Mutating a nanobody against a DUF6968 protein

The target, a DUF6968 domain-containing protein from Alphaproteobacteria: MAFVERTFSAPEGEVLAHFEAPYLAPGGEYRCRWRIQWPDRISSQETAGIDSIQALMLAMRRARLDLEQSDCLKAGTLTYLDQTDLDLPPGWGLGPLYDSGRPPVE

The starting nanobody, numbered sequentially along its chain: QVQLVESGGGLVRPGGSLRLSCAASGSIYSNVWMGWYRQAPGKQRELVARIHNERYIIYADSVKGRFTISRDNAKNAVYLQMNSLKPEDTAVYYCNALPLGEDFREYWGQGTQVTVSS

A model of the two together, with the target as the first chain:
């Protein structure tokens, strides 16, 4: 099954975003676990989707939201390819299935 | 916040029918699984039926052909038509909502009793 990840750089060391293969849960939804491995901590949660693609996409979106709340990104010290765009699915702009309320503040 | 309120439970003879309704209050987006679970005394809660839209419907094997789930997106409501009821269907039936895409929090109703007995 597919296993996908991305590595970011921070002053304290590497930060790894890891996404496990989506799986079919007993309740009929697909689930995907995302994990952010910081040098000193781990953040992890599952997301649910209608199919495996949606579950993975939503997991990447949630992981991005978690990274965006980090002190490193707010300080401009969390980077991917030597710049601060995380290159993960955004919390807004994905379309009417996902966009609710107002767009994020510019 | 979402609150789910079930209705339509009651006492019915074997072979009879009941229709359960669940109304959601608050903001529920179209991108949500809704459905029904049930729990008999001394047993674990089990899936009965779930629906995302008319195309994505799941039934437990024990209810296929007898139960039909449907949803009214305009009313934020989900329904379970239960036909050919058996004593084994006796349980508390819980409405469930699992939103996709935003806050991955499951919501549960308080339950409605269904009793199938002579």
């Amino acid at each position: 099954m597919a296993f996908v990840e991305r590595t970011f750089s921070a002053p304290e060391g590497e930060v790894l975003a890891h996404f496990e293969a989506p799986y079919l849960a007993p309740g009929g939804e697909y689930r995907c676990r995302w994990r952010i491995q910081w040098p000193d901590r781990i953040s992890s949660q599952e997301t649910a989707g209608i199919d495996s693609i949606q579950a993975l996409m939503l997991a990447m979106r949630r992981a991005r939201l978690d990274l965006e709340q980090s002190d490193c990104l707010k300080a401009g010290t969390l980077t991917y390819l030597d710049q601060t765009d995380l290159d993960l699915p955004p919390g807004w702009g994905l379309g009417p299935l996902y966009d609710s309320g107002r767009p994020p503040v510019e | 916040q979402v609150q789910l309120v079930e209705s339509g439970g009651g006492l019915v003879r074997p072979g009879g029918s009941l229709r359960l309704s669940c109304a959601a209050s608050g903001s529920i987006y179209s991108n949500v699984w809704m459905g029904w679970y049930r729990q008999a005394p001394g047993k674990q809660r089990e899936l009965v039926a779930r629906i995302h839209n008319e195309r994505y419907i799941i039934y437990a094997d024990s209810v296929k052909g007898r139960f039909t789930i449907s949803r009214d997106n305009a009313k934020n409501a989900v329904y379970l038509q239960m036909n050919s009821l058996k004593p084994e269907d006796t349980a508390v039936y819980y409405c469930n909502a699992l939103p996709l895409g935003e806050d991955f929090r499951e919501y549960w109703g308080q339950g409605t009793q269904v009793t199938v007995s002579s």

All structures and binding effects here were computed, and none were measured.

1. The first variant made Leu98→His and Phe104→Leu in the nanobody's CDR3 loop. The starting design had no reliable placement on the target, so neither residue had known partners. Following these mutations, predicted binding was weaker. The placement stayed uncertain, leaving no contacts to explain why.

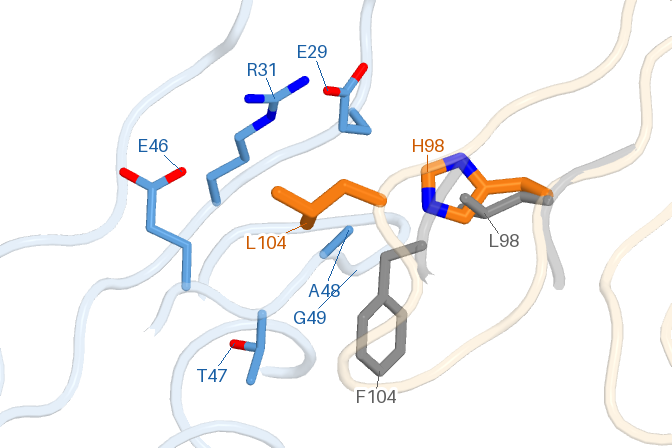
Leu98→His and Phe104→Leu near target Glu29 and Ala48, with the old binder overlaid on the new pose, old side chains gray, new ones orange and target residues blue. In every panel, a dashed line is a polar contact in that particular model; the text counts only contacts that most of the models share.

2. Gly101→Tyr and Phe104→Gly changed CDR3 residues that also lacked known partners. Calculations indicated that the pair was roughly neutral toward complex formation. No convincing binding mode emerged, and the starting design was kept.

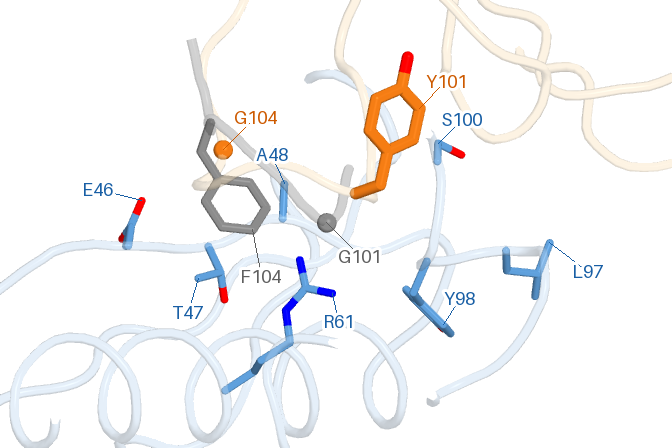
Gly101→Tyr and Phe104→Gly near target Glu46, Ala48 and Arg61.

3. Tyr56→Arg in CDR2 came with Phe104→Pro, again at positions without established contacts. This variant may well bind far more tightly than the starting design, the prediction suggested. Arg56 lay against target Ile50 and hydrogen-bonded to its backbone, while Pro104 rested on the target's Glu46, Thr47 and Ala48 strand. Arginine's reach and proline's rigidity could both have helped. The pair was carried forward in the best design so far.

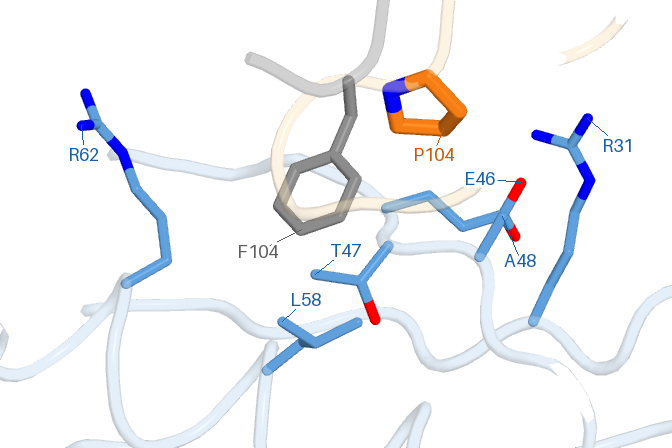
Phe104→Pro beside target Glu46, Thr47 and Ala48.

4. Leu98→Asn and Glu102→Gln replaced a leucine touching target Glu29 and a glutamate that lay against target Leu58 and Arg62 and formed a salt bridge with Arg61. The result was a large predicted affinity loss. The binder could no longer be placed reliably. Glutamine cannot form that salt bridge, though Leu98's lost packing may also have mattered.

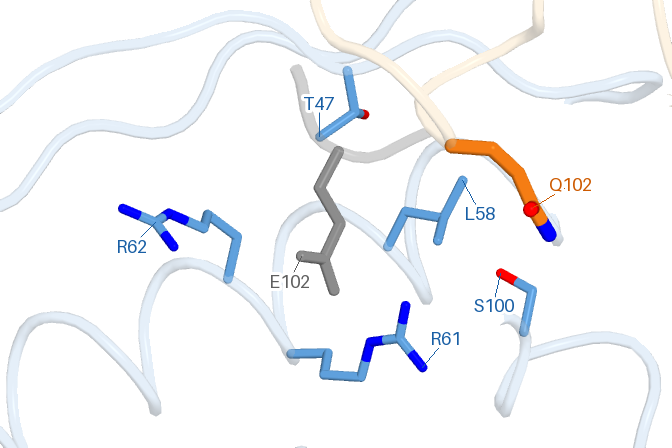
Glu102→Gln overlaid on the earlier design's pose, near target Leu58, Arg61 and Arg62.

5. Trp33→His changed a CDR1 residue resting on target Gly28 and Glu29, and Leu100→Phe changed one nestled against target Glu29, Ala48, Gly49 and Ile50. The resulting design was modelled as a much looser binder than the best so far. Its position became uncertain. Shrinking one side chain and enlarging the other perhaps spoiled their fit around Glu29.

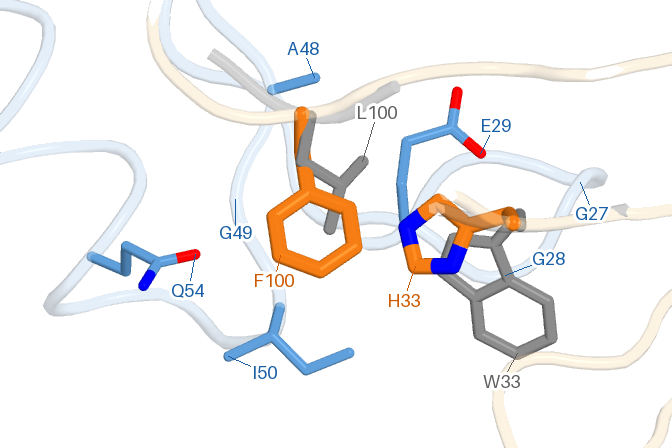
Trp33→His and Leu100→Phe overlaid on the earlier design's pose, near target Gly28, Glu29 and Ile50.

6. Arg50→Thr and Gly101→Leu came next. Binder Arg50 had formed a salt bridge with target Glu29 and a hydrogen bond to Gly27's backbone, and Gly101 had bonded backbone to backbone with target Ala48. Following these mutations, binding was expected to be much weaker. Thr50 kept the Gly27 bond but not the salt bridge. The binder shifted, with Leu101 losing the Ala48 bond and meeting target Gln54, Leu97 and Tyr98. Either lost anchor could explain the decline.

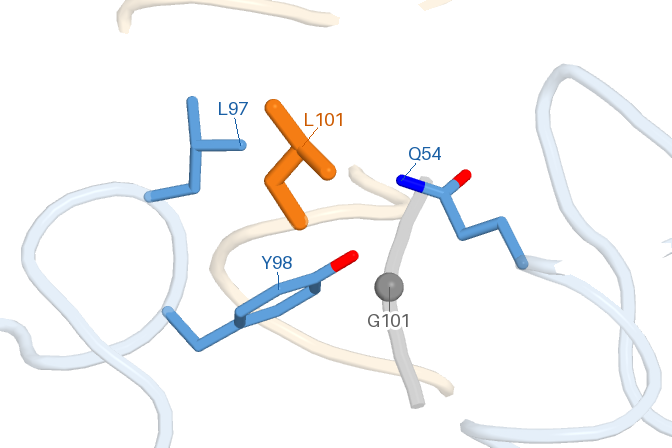
Gly101→Leu near target Gln54, Leu97 and Tyr98, with the old binder overlaid on the new pose.

7. Asn31→Gln lengthened a CDR1 side chain hydrogen-bonded to target Gln54, while Leu98→Glu replaced the leucine on target Glu29. Calculations indicated that this strongly disfavored complex formation. No dependable pose remained. Repulsion between the glutamates was one possible cause, and an overlong amide at position 31 another.

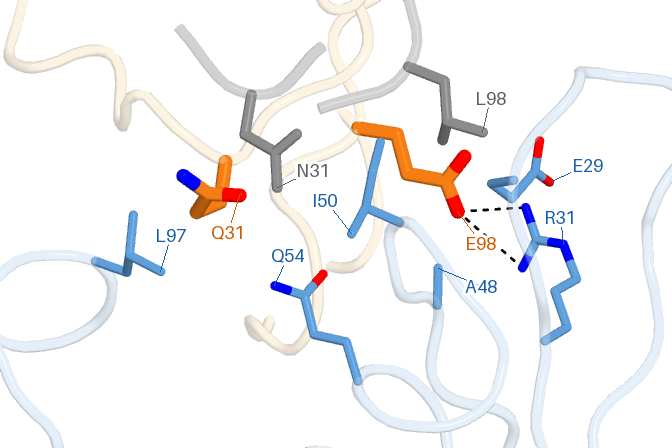
Asn31→Gln and Leu98→Glu near target Glu29, Arg31 and Gln54.

8. Leu100→Phe was paired with Asp103→Asn. The leucine had spanned target Glu29 and Ala48 through Ile50, and the aspartate had hydrogen-bonded to target Gln45. This variant may well bind far less tightly than the best design so far, according to the prediction. Phe100 lost touch with Glu29, Asn103 only grazed Gln45, and binder Glu106 came close to the like-charged Glu29. The ring may have fitted poorly, and a neutral amide is usually a weaker hydrogen-bond acceptor than a carboxylate.

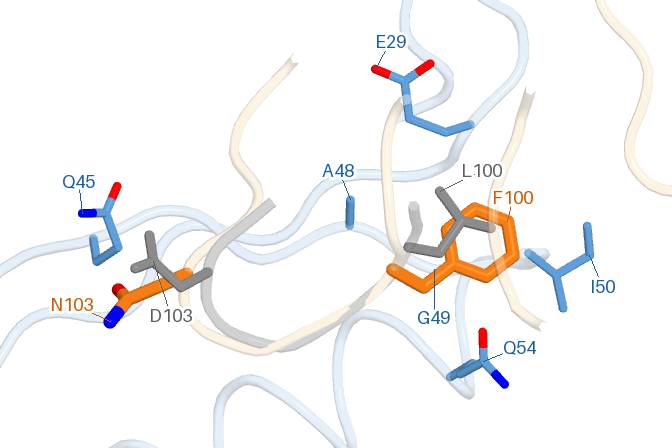
Leu100→Phe and Asp103→Asn near target Glu29, Gln45 and Ile50.

9. Trp33→Val and Leu100→Ile revisited the residues that had flanked target Glu29. Predicted affinity fell sharply. The binder had no well-defined placement. Valine offers much less surface than tryptophan, and isoleucine branches closer to the backbone than leucine, so size or shape may have been responsible.

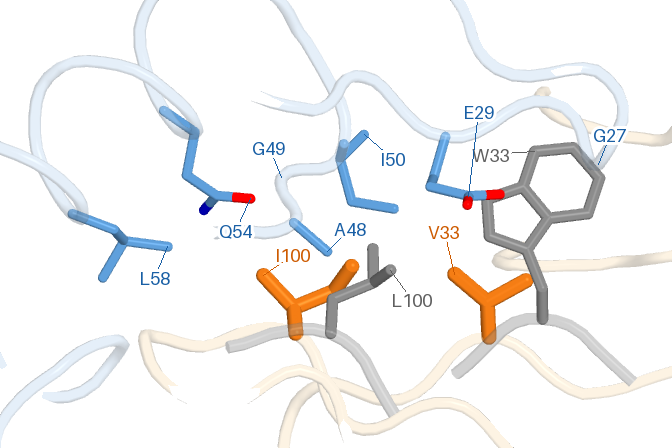
Trp33→Val and Leu100→Ile near target Glu29, Ala48 and Ile50.

10. Pro99→Val and Gly101→Met changed a proline with no lasting target contact and the glycine whose backbone bonded to target Ala48. The resulting design was modelled as a tighter binder than the best so far. Met101 kept that bond, and Val99 still made no lasting contact. Elsewhere, binder Tyr29 reached target Pro103, and Trp33 reached target Ile50. The benefit may therefore have been indirect, through the shape of CDR3. Both mutations were carried forward.

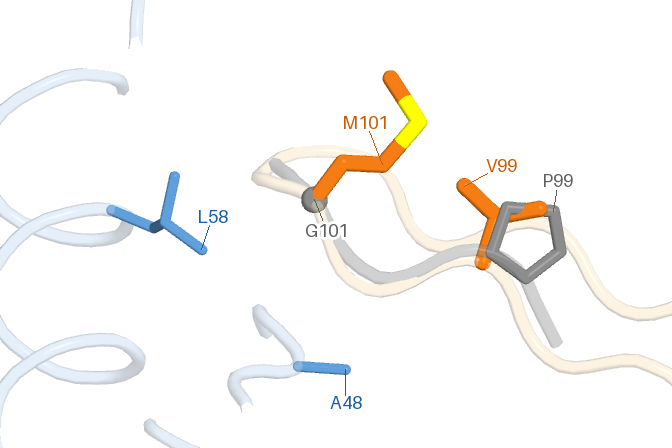
Pro99→Val and Gly101→Met near target Ala48 and Leu58.

11. Ser30→Asp altered a CDR1 residue without a persistent partner, and Pro104→Trp replaced the proline on target Glu46 through Ala48. Following these mutations, predicted binding was much weaker. Asp30 found no partner either. Trp104 settled on target Ala48 through Ile50 and hydrogen-bonded to Gln54, but the binder moved, separating Asn31 from Gln54, Leu100 from Glu29 and Tyr29 from Pro103. The bulky ring probably gained its contacts at the expense of others.

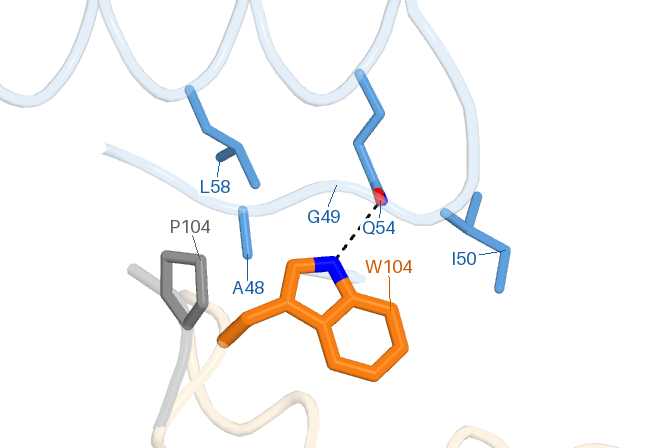
Pro104→Trp near target Ala48, Ile50 and Gln54, with the old binder overlaid on the new pose.

12. Glu102→Ser and Asp103→Trp replaced the acids that had engaged target Arg61 and Gln45, respectively. Calculations indicated that complex formation was strongly disfavored. In a shifted pose, Ser102 hydrogen-bonded to the backbone of target Leu58, and Trp103 leaned on target Arg62 and Leu65. These contacts apparently could not make up for the lost salt bridge and Gln45 bond.

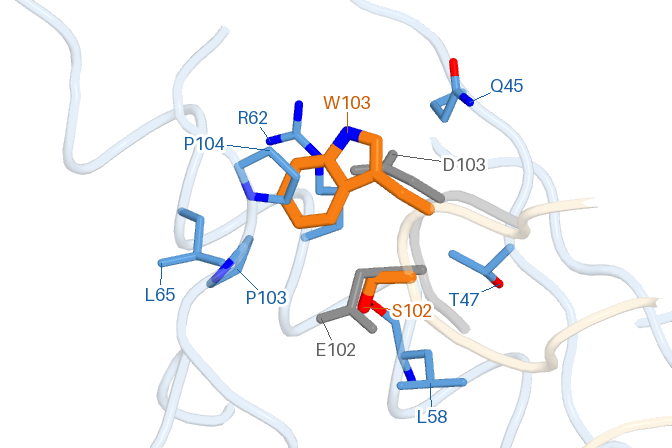
Glu102→Ser and Asp103→Trp near target Gln45, Leu58, Arg62 and Leu65.

13. Asn31→Ile and Leu98→Lys changed the partners of target Gln54 and Glu29. The prediction suggested that this variant may well bind far less tightly than the best design so far. No reliable pose was found. Isoleucine's side chain cannot hydrogen-bond, and although lysine might have paired with Glu29, it could also have been repelled by target Arg31.

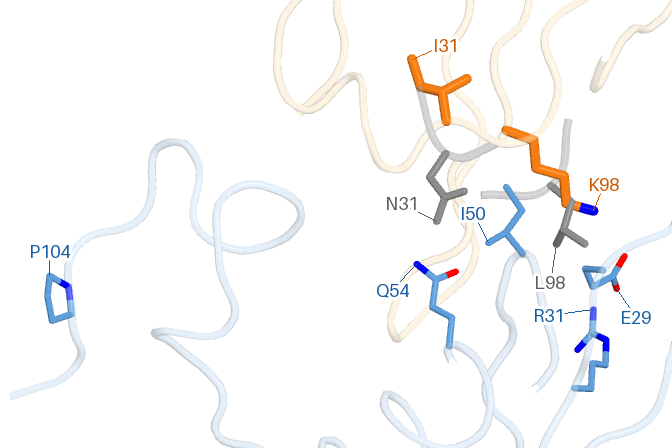
Asn31→Ile and Leu98→Lys near target Glu29, Arg31 and Gln54.

14. His52→Phe changed a CDR2 residue touching target Ile50, and Pro104→Ala trimmed the proline on target Glu46 through Ala48. The outcome was a steep drop in predicted affinity. Phe52 still touched Ile50, but Ala104 reached only Ala48, and CDR1 lost its contacts with target Pro103, Gln54 and Ile50. Proline's ring may have supplied both packing and stiffness, though Phe52 could share the blame.

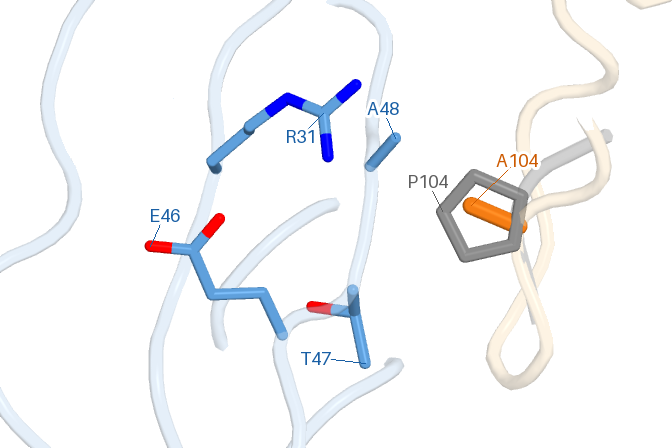
Pro104→Ala near target Glu46, Thr47 and Ala48.

15. Trp33→Ala removed the ring covering target Gly28, Glu29 and Ile50, while Met101→Gly restored glycine opposite target Ala48. The resulting design was modelled as a looser binder than the best so far. Gly101 kept the backbone bond, but Ala33 made no lasting contact. The binder shifted, losing Asn31's bond to Gln54 and Arg56's to Ile50. New bonds from His52 and Arg56 to the target backbone at Gly27 and Gly28 may explain why the loss was milder than in the other Trp33 variants.

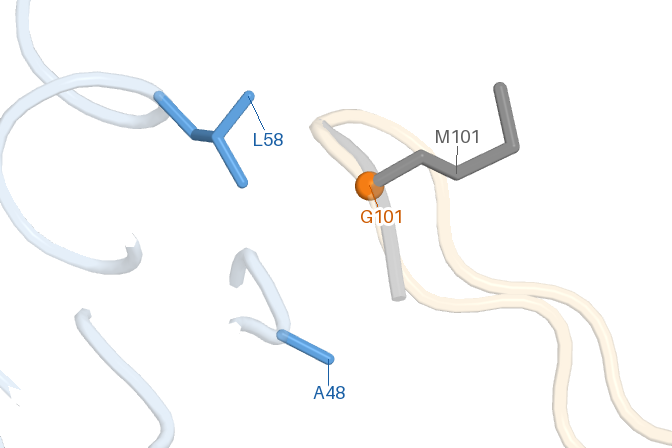
Met101→Gly near target Ala48 and Leu58.

16. Ile58→Pro changed a CDR2 residue resting on target Gly28, and Leu98→Glu again replaced the leucine on target Glu29. Following these mutations, binding was expected to be much weaker. Pro58 only brushed target Gly27 and Gly28. Glu98 formed a salt bridge with target Arg31 but sat close to Glu29. With opposite charges side by side, this patch may suit a nonpolar partner best, though the proline could also have hurt.

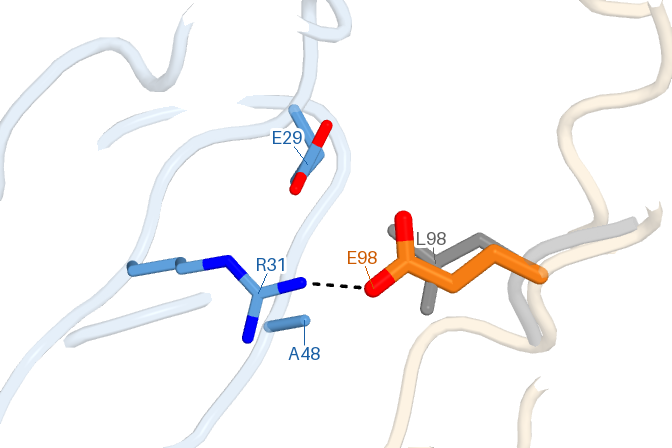
Leu98→Glu beside target Glu29, Arg31 and Ala48.

17. Asn31→Tyr and Leu100→Glu replaced the partner of target Gln54 and the leucine spanning target Glu29 and Ala48 through Ile50. Calculations indicated that the pair strongly disfavored complex formation. The binder shifted, and neither new residue held on to the target. Tyrosine was perhaps too large, and glutamate was probably ill suited to a largely nonpolar patch bordered by Glu29.

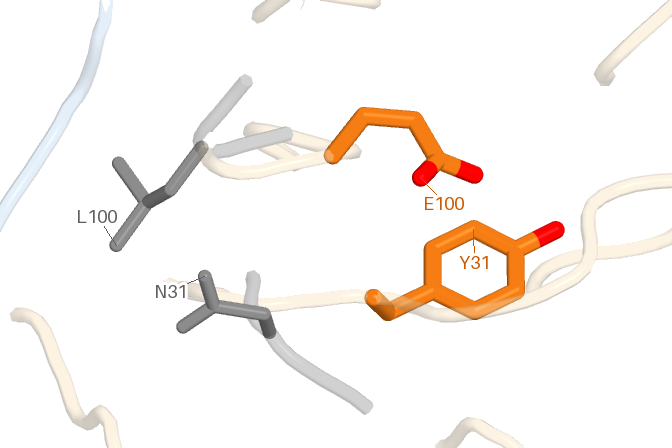
Asn31→Tyr and Leu100→Glu with the old binder overlaid on the new pose and no target residue near enough to draw.

18. Met101→Tyr and Glu102→Leu changed the residues bonded to target Ala48 and Arg61. This variant may well bind far less tightly than the best design so far, the prediction suggested. Tyr101 kept the backbone bond and added contacts with target Tyr98, Arg102 and Pro103. Leu102 lay against target Leu58, Arg61 and Arg62 without a salt bridge, and Asp103 lost its bond to Gln45. Extra packing seemingly did not replace those polar interactions.

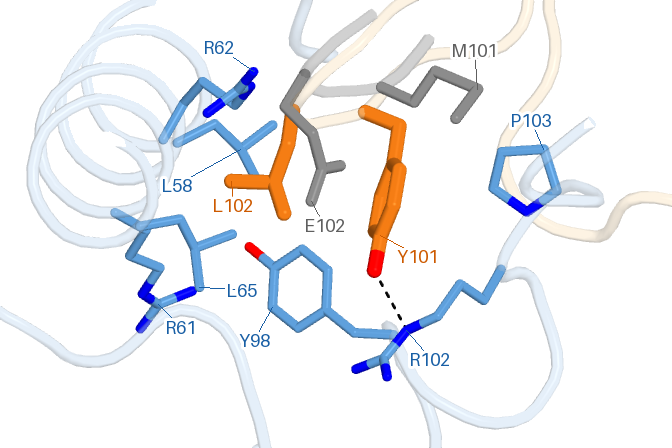
Met101→Tyr and Glu102→Leu near target Leu58, Arg61, Arg62 and Tyr98.

The best design overall was variant 10, carrying Tyr56→Arg, Pro99→Val, Gly101→Met and Phe104→Pro. Its predicted binding was far stronger than the starting design's, with moderate confidence in the modelled interface.

Its sequence: QVQLVESGGGLVRPGGSLRLSCAASGSIYSNVWMGWYRQAPGKQRELVARIHNERRIIYADSVKGRFTISRDNAKNAVYLQMNSLKPEDTAVYYCNALVLMEDPREYWGQGTQVTVSS

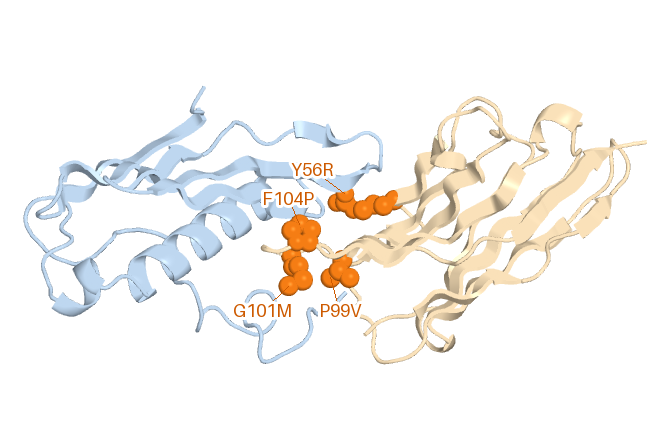
The final complex, with the target pale blue, the binder pale orange and side chains that differ from the start as orange spheres.

Because mutations came in pairs, the preferences at single positions remain inferences. The predictions favored a CDR3 fitted along the target's Gln45 to Ile50 stretch, with leucine at binder position 100, a backbone bond from 101 to Ala48, and a compact, rigid proline at 104. Methionine at 101 did well alongside valine at 99. Acids were favored at 102, facing the target's helical Arg61, and at 103, accepting a hydrogen bond from Gln45.

Around target Gly27 to Glu29, the predictions favored a broad tryptophan at binder position 33, nonpolar Ile58 and Leu98, and Arg50 to pair with Glu29's charge. Binder His52 and Arg56 held target Ile50, the short amide of Asn31 reached Gln54, and Tyr29 rested on Pro103. The changes to avoid, on these predictions, were polar or charged residues at 98, reshaping Leu100, shrinking Trp33, enlarging Asn31, replacing Pro104, and giving up the charges at 50, 102 or 103, even in exchange for new packing.